# Fitting a minibinder to the ribonuclease P protein

The surface this binder covers has a helical flank carrying arginine and aromatic side chains, a stretch of β-sheet, and neighboring loops rich in basic residues. It belongs to the protein component of ribonuclease P from an Armatimonadota bacterium. The binder is an 87-residue helical miniprotein.

Target sequence: MLPKPNRLARRRDFAAVYGRKKSWANPLLVLHVRWYAKESADAETRRFGFSVSKKVGKAHDRNGVKRRLRELCRLVGNPSDTEAWRQGFDAVFVARSESVRSTYAELENAARELGRRAGVLRATDTASGVSDKSGKETETGS

Starting binder: NGVSRSEARRMARSVANMLHSILPEVPPEVAIRFARKAMRLYEENGGERVTREEFKEIMREAAREILAEYFEDDDMVDMLAELAVNN

Co-folded model of the target and the binder:
């Protein structure tokens, strides 16, 4: 479950992220990022929004993809994880059609790949001796 | 006062690029559909007699129609269309 303080909810906030025109894509996802101003220095927070278009599938399928994305964003950075989200940004993950048929592991790998490219995912101290990735927990529904 | 055809094409391409960055299934097809629709409406509404503000309204409506194919939330569609036109 992604805690409410870490969820992007207002339409205005989604529009602000899209308006930065900073995005990365792979076959499963698109990631848009808006970094907070450095001098405002709220390095303690980050928020994720999730968008799943009508073209991805029926409502059940779309809700399933959105639920898995919320869960993986929440789980990244658990104690044994070799990666963790940085702070100080709003991000939107946009699901592409292929994500409906993806496994959780494939979706997680896709999200991490974009996070690394966007610079919002960093290696943790536990990564020094092991390169394995982990970090999954239950997702929240709305 | 009016927007020349070449300027209208540049404005439409800018909006198309913004829509491309927003939409998850974007092959160039969506951008092409938008640009064709925007320019068709430009011509239908008077071409070079269309003002800049009138053309922005034309593009906003065209963007809204395309975005509505992808988003269920009409308020989100309206906001994204506005964002795309004023990028």
């Amino acid at each position: 479950m992604l805690p409410k303080p870490n969820r992007l909810a207002r339409r205005r906030d989604f529009a602000a992220v899209y308006g930065r025109k900073k995005s990365w894509a792979n076959p499963l996802l698109v990631l848009h990022v808006r970094w907070y101003a450095k001098e405002s220095a709220d390095a303690e927070t980050r928020r994720f929004g999730f968008s799943v278009s009508k073209k991805v599938g029926k409502a059940h399928d779309r809700n399933g993809v959105k639920r898995r994305l919320r869960e993986l964003c929440r789980l990244v950075g658990n104690p044994s994880d070799t990666e963790a989200w940085r702070q100080g940004f709003d991000a939107v993950f946009v699901a592409r059609s292929e994500s409906v048929r993806s496994t959780y592991a494939e979706l997680e790998n896709a999200a991490r790949e974009l996070g690394r490219r966007a610079g919002v995912l960093r290696a943790t101290d536990t990564a020094s001796g092991v390169s394995d990735k982990s970090g999954k927990e239950t997702e929240t529904g709305s | 006062n009016g927007v020349s055809r070449s300027e209208a094409r540049r404005m439409a391409r800018s909006v198309a690029n913004m829509l491309h960055s927003i939409l998850p299934e974007v092959p160039p097809e969506v951008a092409i559909r938008f640009a064709r629709k925007a320019m068709r409406l430009y011509e239908e509404n008077g071409g070079e007699r269309v003002t800049r503000e009138e053309f922005k309204e034309i593009m906003r409506e065209a963007a809204r129609e395309i975005l509505a194919e992808y988003f269920e939330d009409d308020d989100m569609v309206d906001m994204l269309a506005e964002l795309a036109v004023n990028n």

Every structure here is computed, and every outcome rests on a prediction rather than a measured affinity. A script chooses the replacements. Each mutant is built on the best design so far, called the template, and compared with it.

## Helix 4 and the facing loops

We begin with histidine in place of Leu83, in the binder's fourth helix. The leucine rests against the target's Ala15, Tyr18 and Gly19. Taken on its own, this replacement appears to disfavor binding in the prediction. The mutant has no reliable bound pose, so its contacts cannot be read. A polar ring probably suits this shallow, nonpolar patch less well than leucine does.

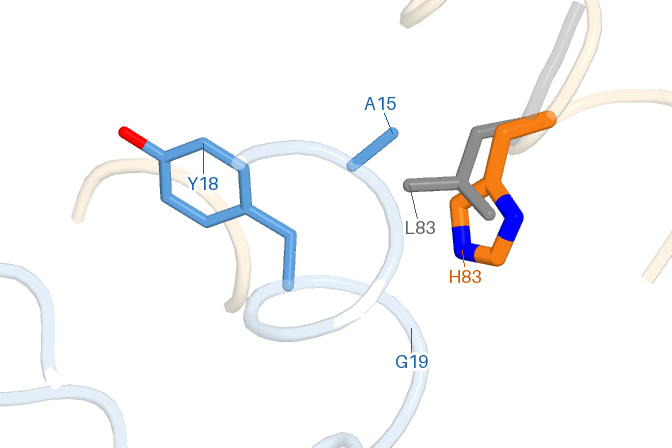
Histidine in place of Leu83, laid onto the template's pose, with the old side chain gray, the new one orange, and the target's Ala15, Tyr18 and Gly19 blue. Throughout, dashed lines are the polar contacts of just the one model drawn; a bond that most other predictions lack is treated as absent in the text.

The next mutant combines arginine in place of Glu25, glycine in place of Ala68 and tyrosine in place of Phe71, all in binder loops. Glu25 hydrogen-bonds to the backbone of the target's Ser97, Ala68 uses its backbone to bond with Lys54, and Phe71 grazes Ser51 and Lys54. Here is the call for the trio: predicted binding is down. The complex becomes uncertain, and this comparison cannot separate the effects of a reversed charge, a looser backbone and an added hydroxyl.

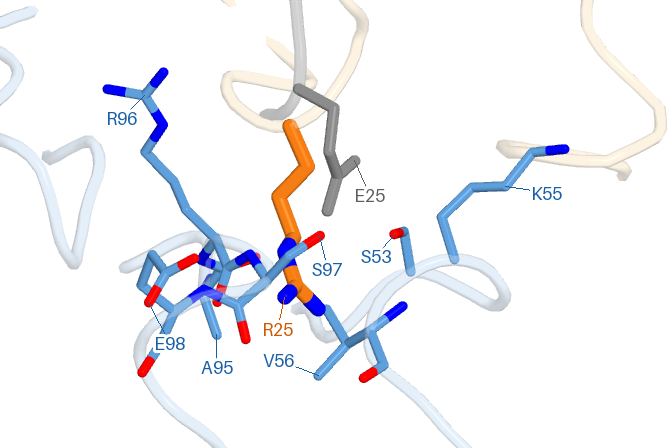
Arginine in place of Glu25, laid onto the template's pose near the target's Ser53, Arg96 and Ser97.

In the binder's first helix comes leucine in place of Ile22, which leans on the target's Tyr18. Relative to the template, this leaves the predicted association about the same, and it is not kept. Leucine also reaches Tyr18, suggesting that either aliphatic shape can cover the ring.

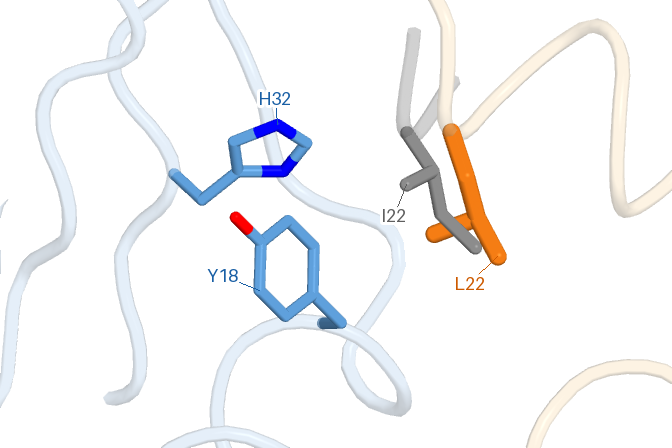
Leucine in place of Ile22, with the target's Tyr18 and His32.

Back in helix 4, we have proline in place of Met79, whose side chain lies along the target's Arg11, Arg12 and Ala15. By itself, the proline is predicted to disfavor binding. No dependable pose emerges. Proline lacks both methionine's reach and the backbone NH that a helix uses for hydrogen bonding, so packing and helix shape may both suffer.

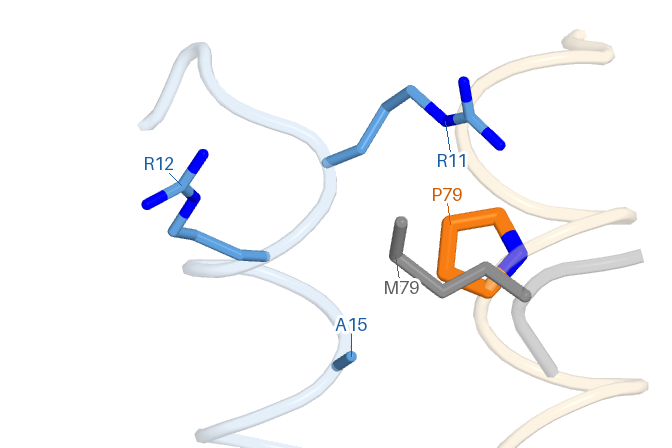
Proline in place of Met79, with the target's Arg11, Arg12 and Ala15.

Another mutant puts phenylalanine in place of Leu83, over the target's Ala15, Tyr18 and Gly19. The call for phenylalanine: modelled binding is down. The binder's placement is again uncertain. Since a nonpolar ring also fares worse than leucine, this patch seems to select for shape as well as hydrophobicity.

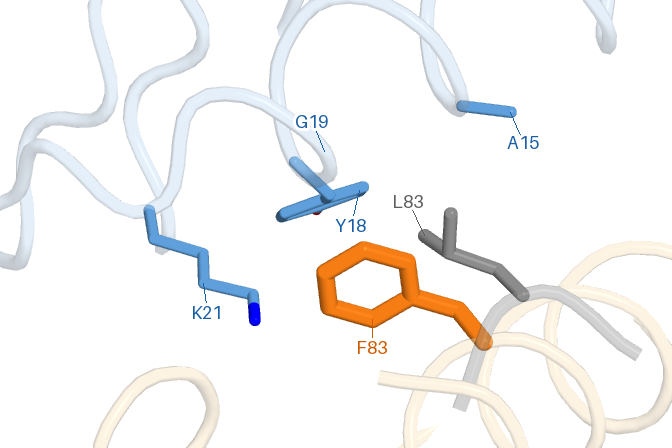
Phenylalanine in place of Leu83, with the target's Ala15, Tyr18, Gly19 and Lys21.

Nearby is isoleucine in place of Leu80, another binder residue touching the target's Tyr18. Compared with the template, this weakens the predicted association. There is no trustworthy pose to inspect. Isoleucine branches right beside the backbone, which may fit this helical position less comfortably.

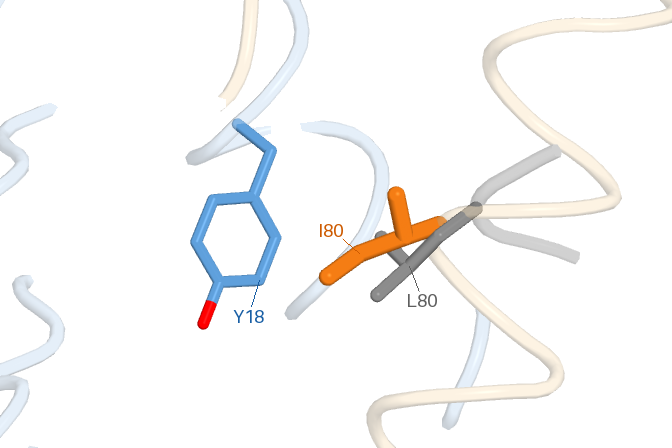
Isoleucine in place of Leu80, beside the target's Tyr18.

In the loop before helix 4 comes tryptophan in place of Asp73. The aspartate sits against the target's Arg11 and forms a salt bridge with it. On its own, tryptophan appears to disfavor binding in the model. The complex is not confidently placed. Tryptophan can stack on arginine, but here that probably cannot make up for the missing negative charge.

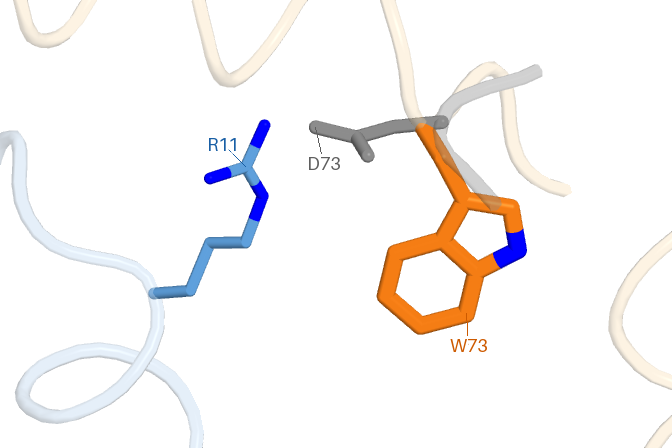
Tryptophan in place of Asp73, laid onto the template's pose beside the target's Arg11.

Now arginine in place of Glu25 appears alone, at the binder position that hydrogen-bonds to the target's Ser97 backbone. The call for this arginine: predicted binding is down. It is enough by itself to leave the pose uncertain. A likely reason is that it removes a hydrogen-bond acceptor and brings positive charge near the target's Arg96.

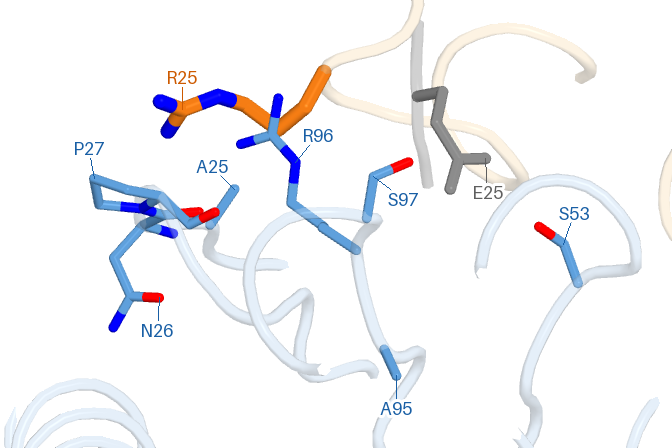
Arginine in place of Glu25, laid onto the template's pose near the target's Ala95, Arg96 and Ser97.

## Around the edges of the contact surface

The binder's second helix receives arginine in place of Asn45, which has no consistent contact with the target. Relative to the template, this strengthens the predicted association, and the mutant becomes the new template. Arg45 makes no lasting contact either, so the interface does not explain the gain. Arginine's greater preference for helices might steady the binder.

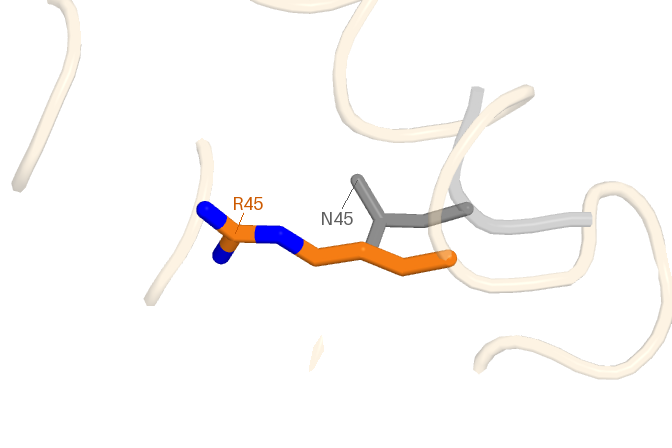
Arginine in place of Asn45, with no target residue close enough to draw.

Next is glutamate in place of Asp78, a helix 4 residue with no regular partner on the target. Taken alone, it is predicted to disfavor binding. Glu78 also finds no partner, while the binder's Pro24 and Glu25 lose contacts that this template makes with the target's Ser53. How a slightly longer acid would cause that is unclear.

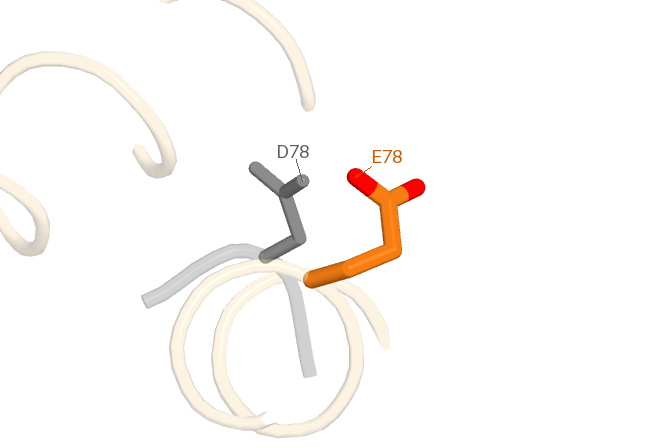
Glutamate in place of Asp78, with no target residue close enough to draw.

## The binder's rim along Tyr18 and the sheet

This mutant has leucine in place of Phe71, whose ring brushes the target's Tyr18, Ser51 and Lys54. Here is the call for leucine: computed binding is down. Leu71 makes a backbone hydrogen bond to Lys54, and the binder's Met79 gains the target's Phe14, but Pro24 loses its hold on the target's Ser53, Val94 and Arg96. In this template, the ring may help seat the binder despite touching the target so lightly.

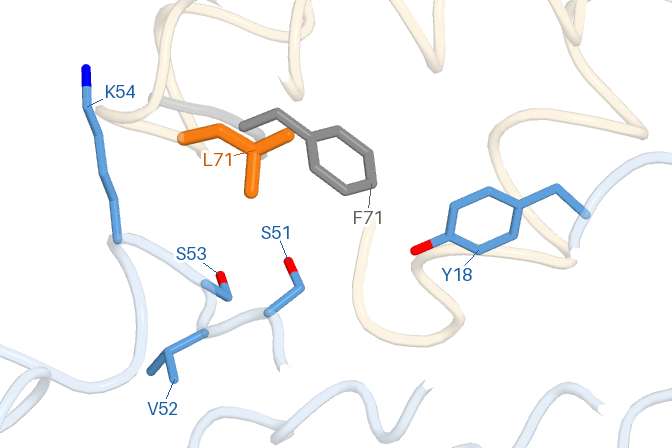
Leucine in place of Phe71, with the target's Tyr18, Ser51 and Lys54.

Helix 1 then takes tyrosine in place of Ile22, against the target's Tyr18. Compared with the template, the modelled association weakens. Tyr22 still meets Tyr18, while the binder's Pro24 trades the target's Ser53 for Val30. Given that leucine is tolerated, the larger ring may be nudging the adjoining loop aside.

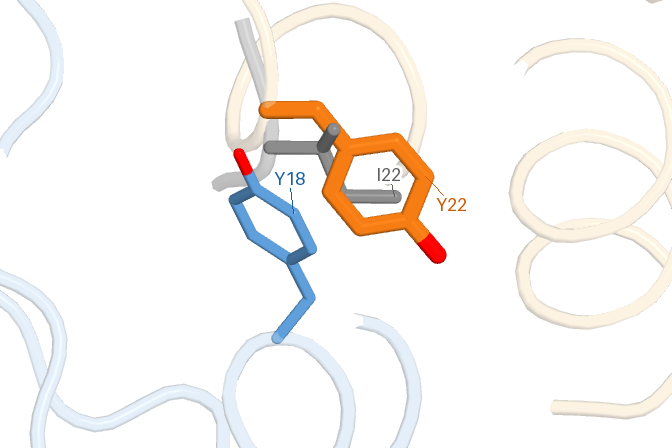
Tyrosine in place of Ile22, beside the target's Tyr18.

Then comes alanine in place of Phe71, the light contact with the target's Tyr18, Ser51 and Lys54. Taken on its own, alanine appears to disfavor binding in the prediction. It only skims Lys54. The binder's Pro24 and Glu25 lose the target's Ser53, and Pro24 its hydrogen bond to Arg96, while the pair settles against Val30, Arg96 and Ser97. As with leucine, removing the ring alone seems to shift the seating.

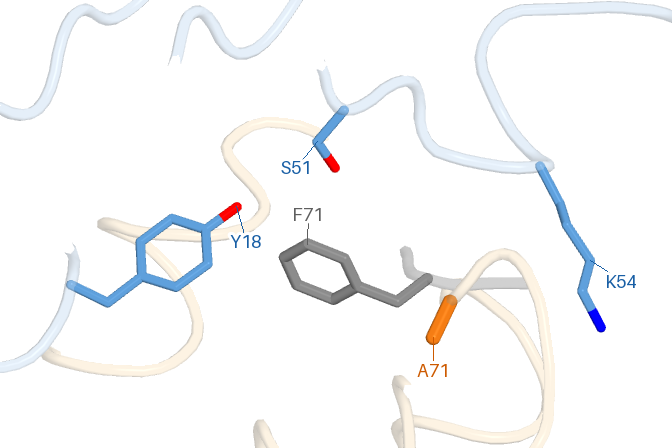
Alanine in place of Phe71, with the target's Tyr18, Ser51 and Lys54.

The following mutant joins aspartate in place of Pro24, leucine in place of Glu25 and isoleucine in place of Leu83. Pro24 touches the target's Ser53 and Val94 and bonds through its backbone to Arg96. Glu25 lies against Arg96 and hydrogen-bonds to Ser53 and the Ser97 backbone, while Leu83 covers Tyr18 and Gly19. The call for this set: predicted binding is sharply down. No credible pose remains. Separate parts of the interface are probably disturbed at once, but no single replacement can be assigned the loss.

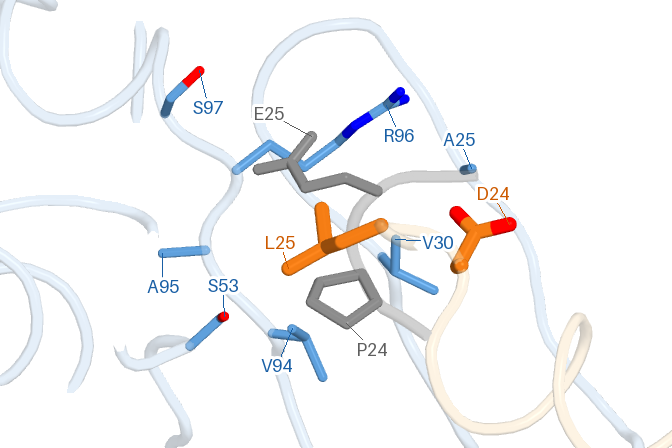
Aspartate in place of Pro24 and leucine in place of Glu25, with the target's Ser53, Val94, Arg96 and Ser97.

In helix 1 we have glutamine in place of Ser21, which sits just within reach of the target's Lys21, Ser23 and His32. Relative to the template, the predicted association weakens. The glutamine presses against Lys21, and the binder's Pro24 and Glu25 let go of the target's Ser53. A longer side chain may crowd this edge.

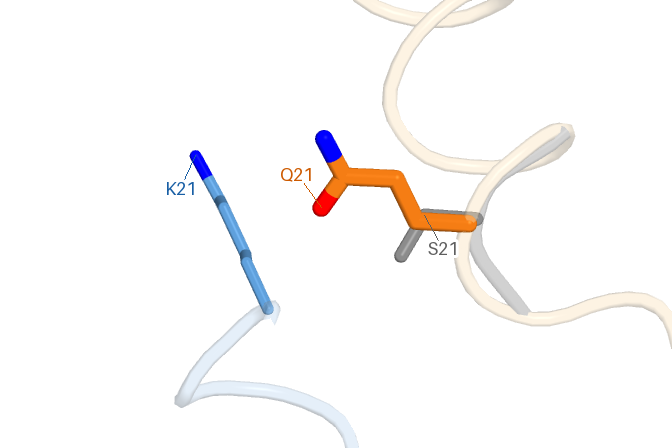
Glutamine in place of the binder's Ser21, beside the target's Lys21.

Next door comes proline in place of His20, which has no steady contact with the target. By itself, this proline is predicted to favor binding, and it joins Arg45 in the template. Pro20 has no steady contact either. Elsewhere, the binder's Ile22, Met76 and Met79 lose the target's Tyr18, Arg11 and Arg12, respectively. The contacts do not account for the gain, though proline might reshape the end of helix 1 helpfully.

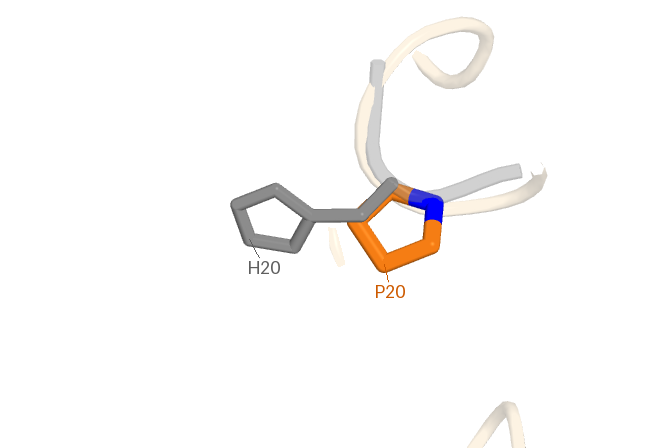
Proline in place of His20, with no target residue close enough to draw.

## The loop opposite Lys54

Here we have leucine in place of Tyr70. The binder's tyrosine forms a backbone-to-backbone hydrogen bond with the target's Lys54 and lies against Lys55. The call for this leucine: predicted binding is far down. The model gives no secure pose. Leucine could make the same backbone bond, so the loss probably comes from the aromatic side chain, which offers lysine a broad face to rest on.

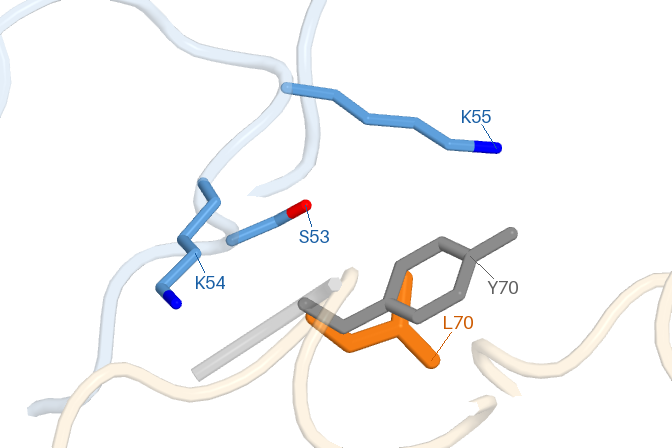
Leucine in place of Tyr70, with the target's Ser53, Lys54 and Lys55.

Another mutant combines valine in place of Ala62, proline in place of Ala68 and leucine in place of Phe71. Ala62, in helix 3, has no regular target contact. Ala68 bonds through its backbone to the target's Lys54, and Phe71 brushes Tyr18, Ser51 and Lys54. Relative to the template, the combination greatly strengthens the predicted association, and all three are kept.

Val62 stays off the target, Pro68 retains the Lys54 bond, and Leu71 only grazes Lys54. The binder's Ser21 gains a backbone hydrogen bond to the target's His32, and Ile22 regains Tyr18. Pro24 now packs against Arg96 instead of bonding to it, and both Pro24 and Glu25 leave Ser53, so those Ser53 contacts seem dispensable. Proline may stiffen the loop, but credit belongs to the set: Leu71 alone fares worse in an earlier template.

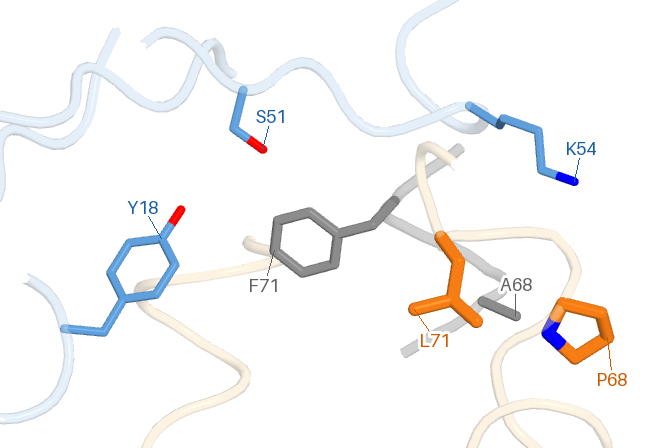
Leucine in place of Phe71 and proline in place of Ala68, with the target's Tyr18, Ser51 and Lys54.

## The whole interface

The best design carries Pro20, Arg45, Val62, Pro68 and Leu71. It has a confidently modelled interface and is predicted to bind far better than the starting binder.

Final binder: NGVSRSEARRMARSVANMLPSILPEVPPEVAIRFARKAMRLYEERGGERVTREEFKEIMREVAREILPEYLEDDDMVDMLAELAVNN

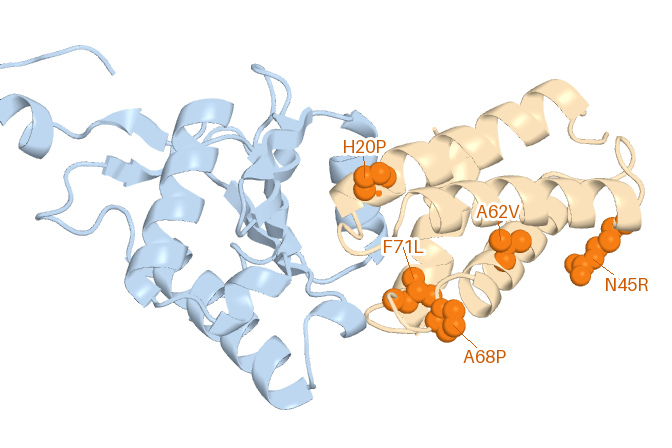
The final complex, with the target pale blue, the binder pale orange, and side chains that differ from the start shown as orange spheres.

Against the target's helical flank, from Arg11 to Tyr18, the predictions favor aliphatic side chains on the binder: methionine at 79, leucine at 83, and isoleucine or leucine at 22. Leucine is also preferred to isoleucine at 80.

Around the target's basic residues, they favor acids and backbone hydrogen bonds. In the final model, the binder's Asp73, Glu69 and Glu72 pair with the target's Arg11, Lys55 and Lys66, respectively, though only Asp73 is tested. Pro68 and Tyr70 bond to Lys54, with the tyrosine also covering Lys55. Toward the sheet, a small Ser21 bonds to the target's His32, Pro24 rests on Val94 and Arg96, and Glu25 accepts a hydrogen bond from the Ser97 backbone.

The predictions argue against rings at binder positions 22 and 83, proline at 79, positive charge at 25, longer side chains at 21 and 78, and giving up Tyr70 or Asp73. They favor Pro20 and Arg45 outside the contact surface, and leucine at 71 only in the design that also carries Val62 and Pro68.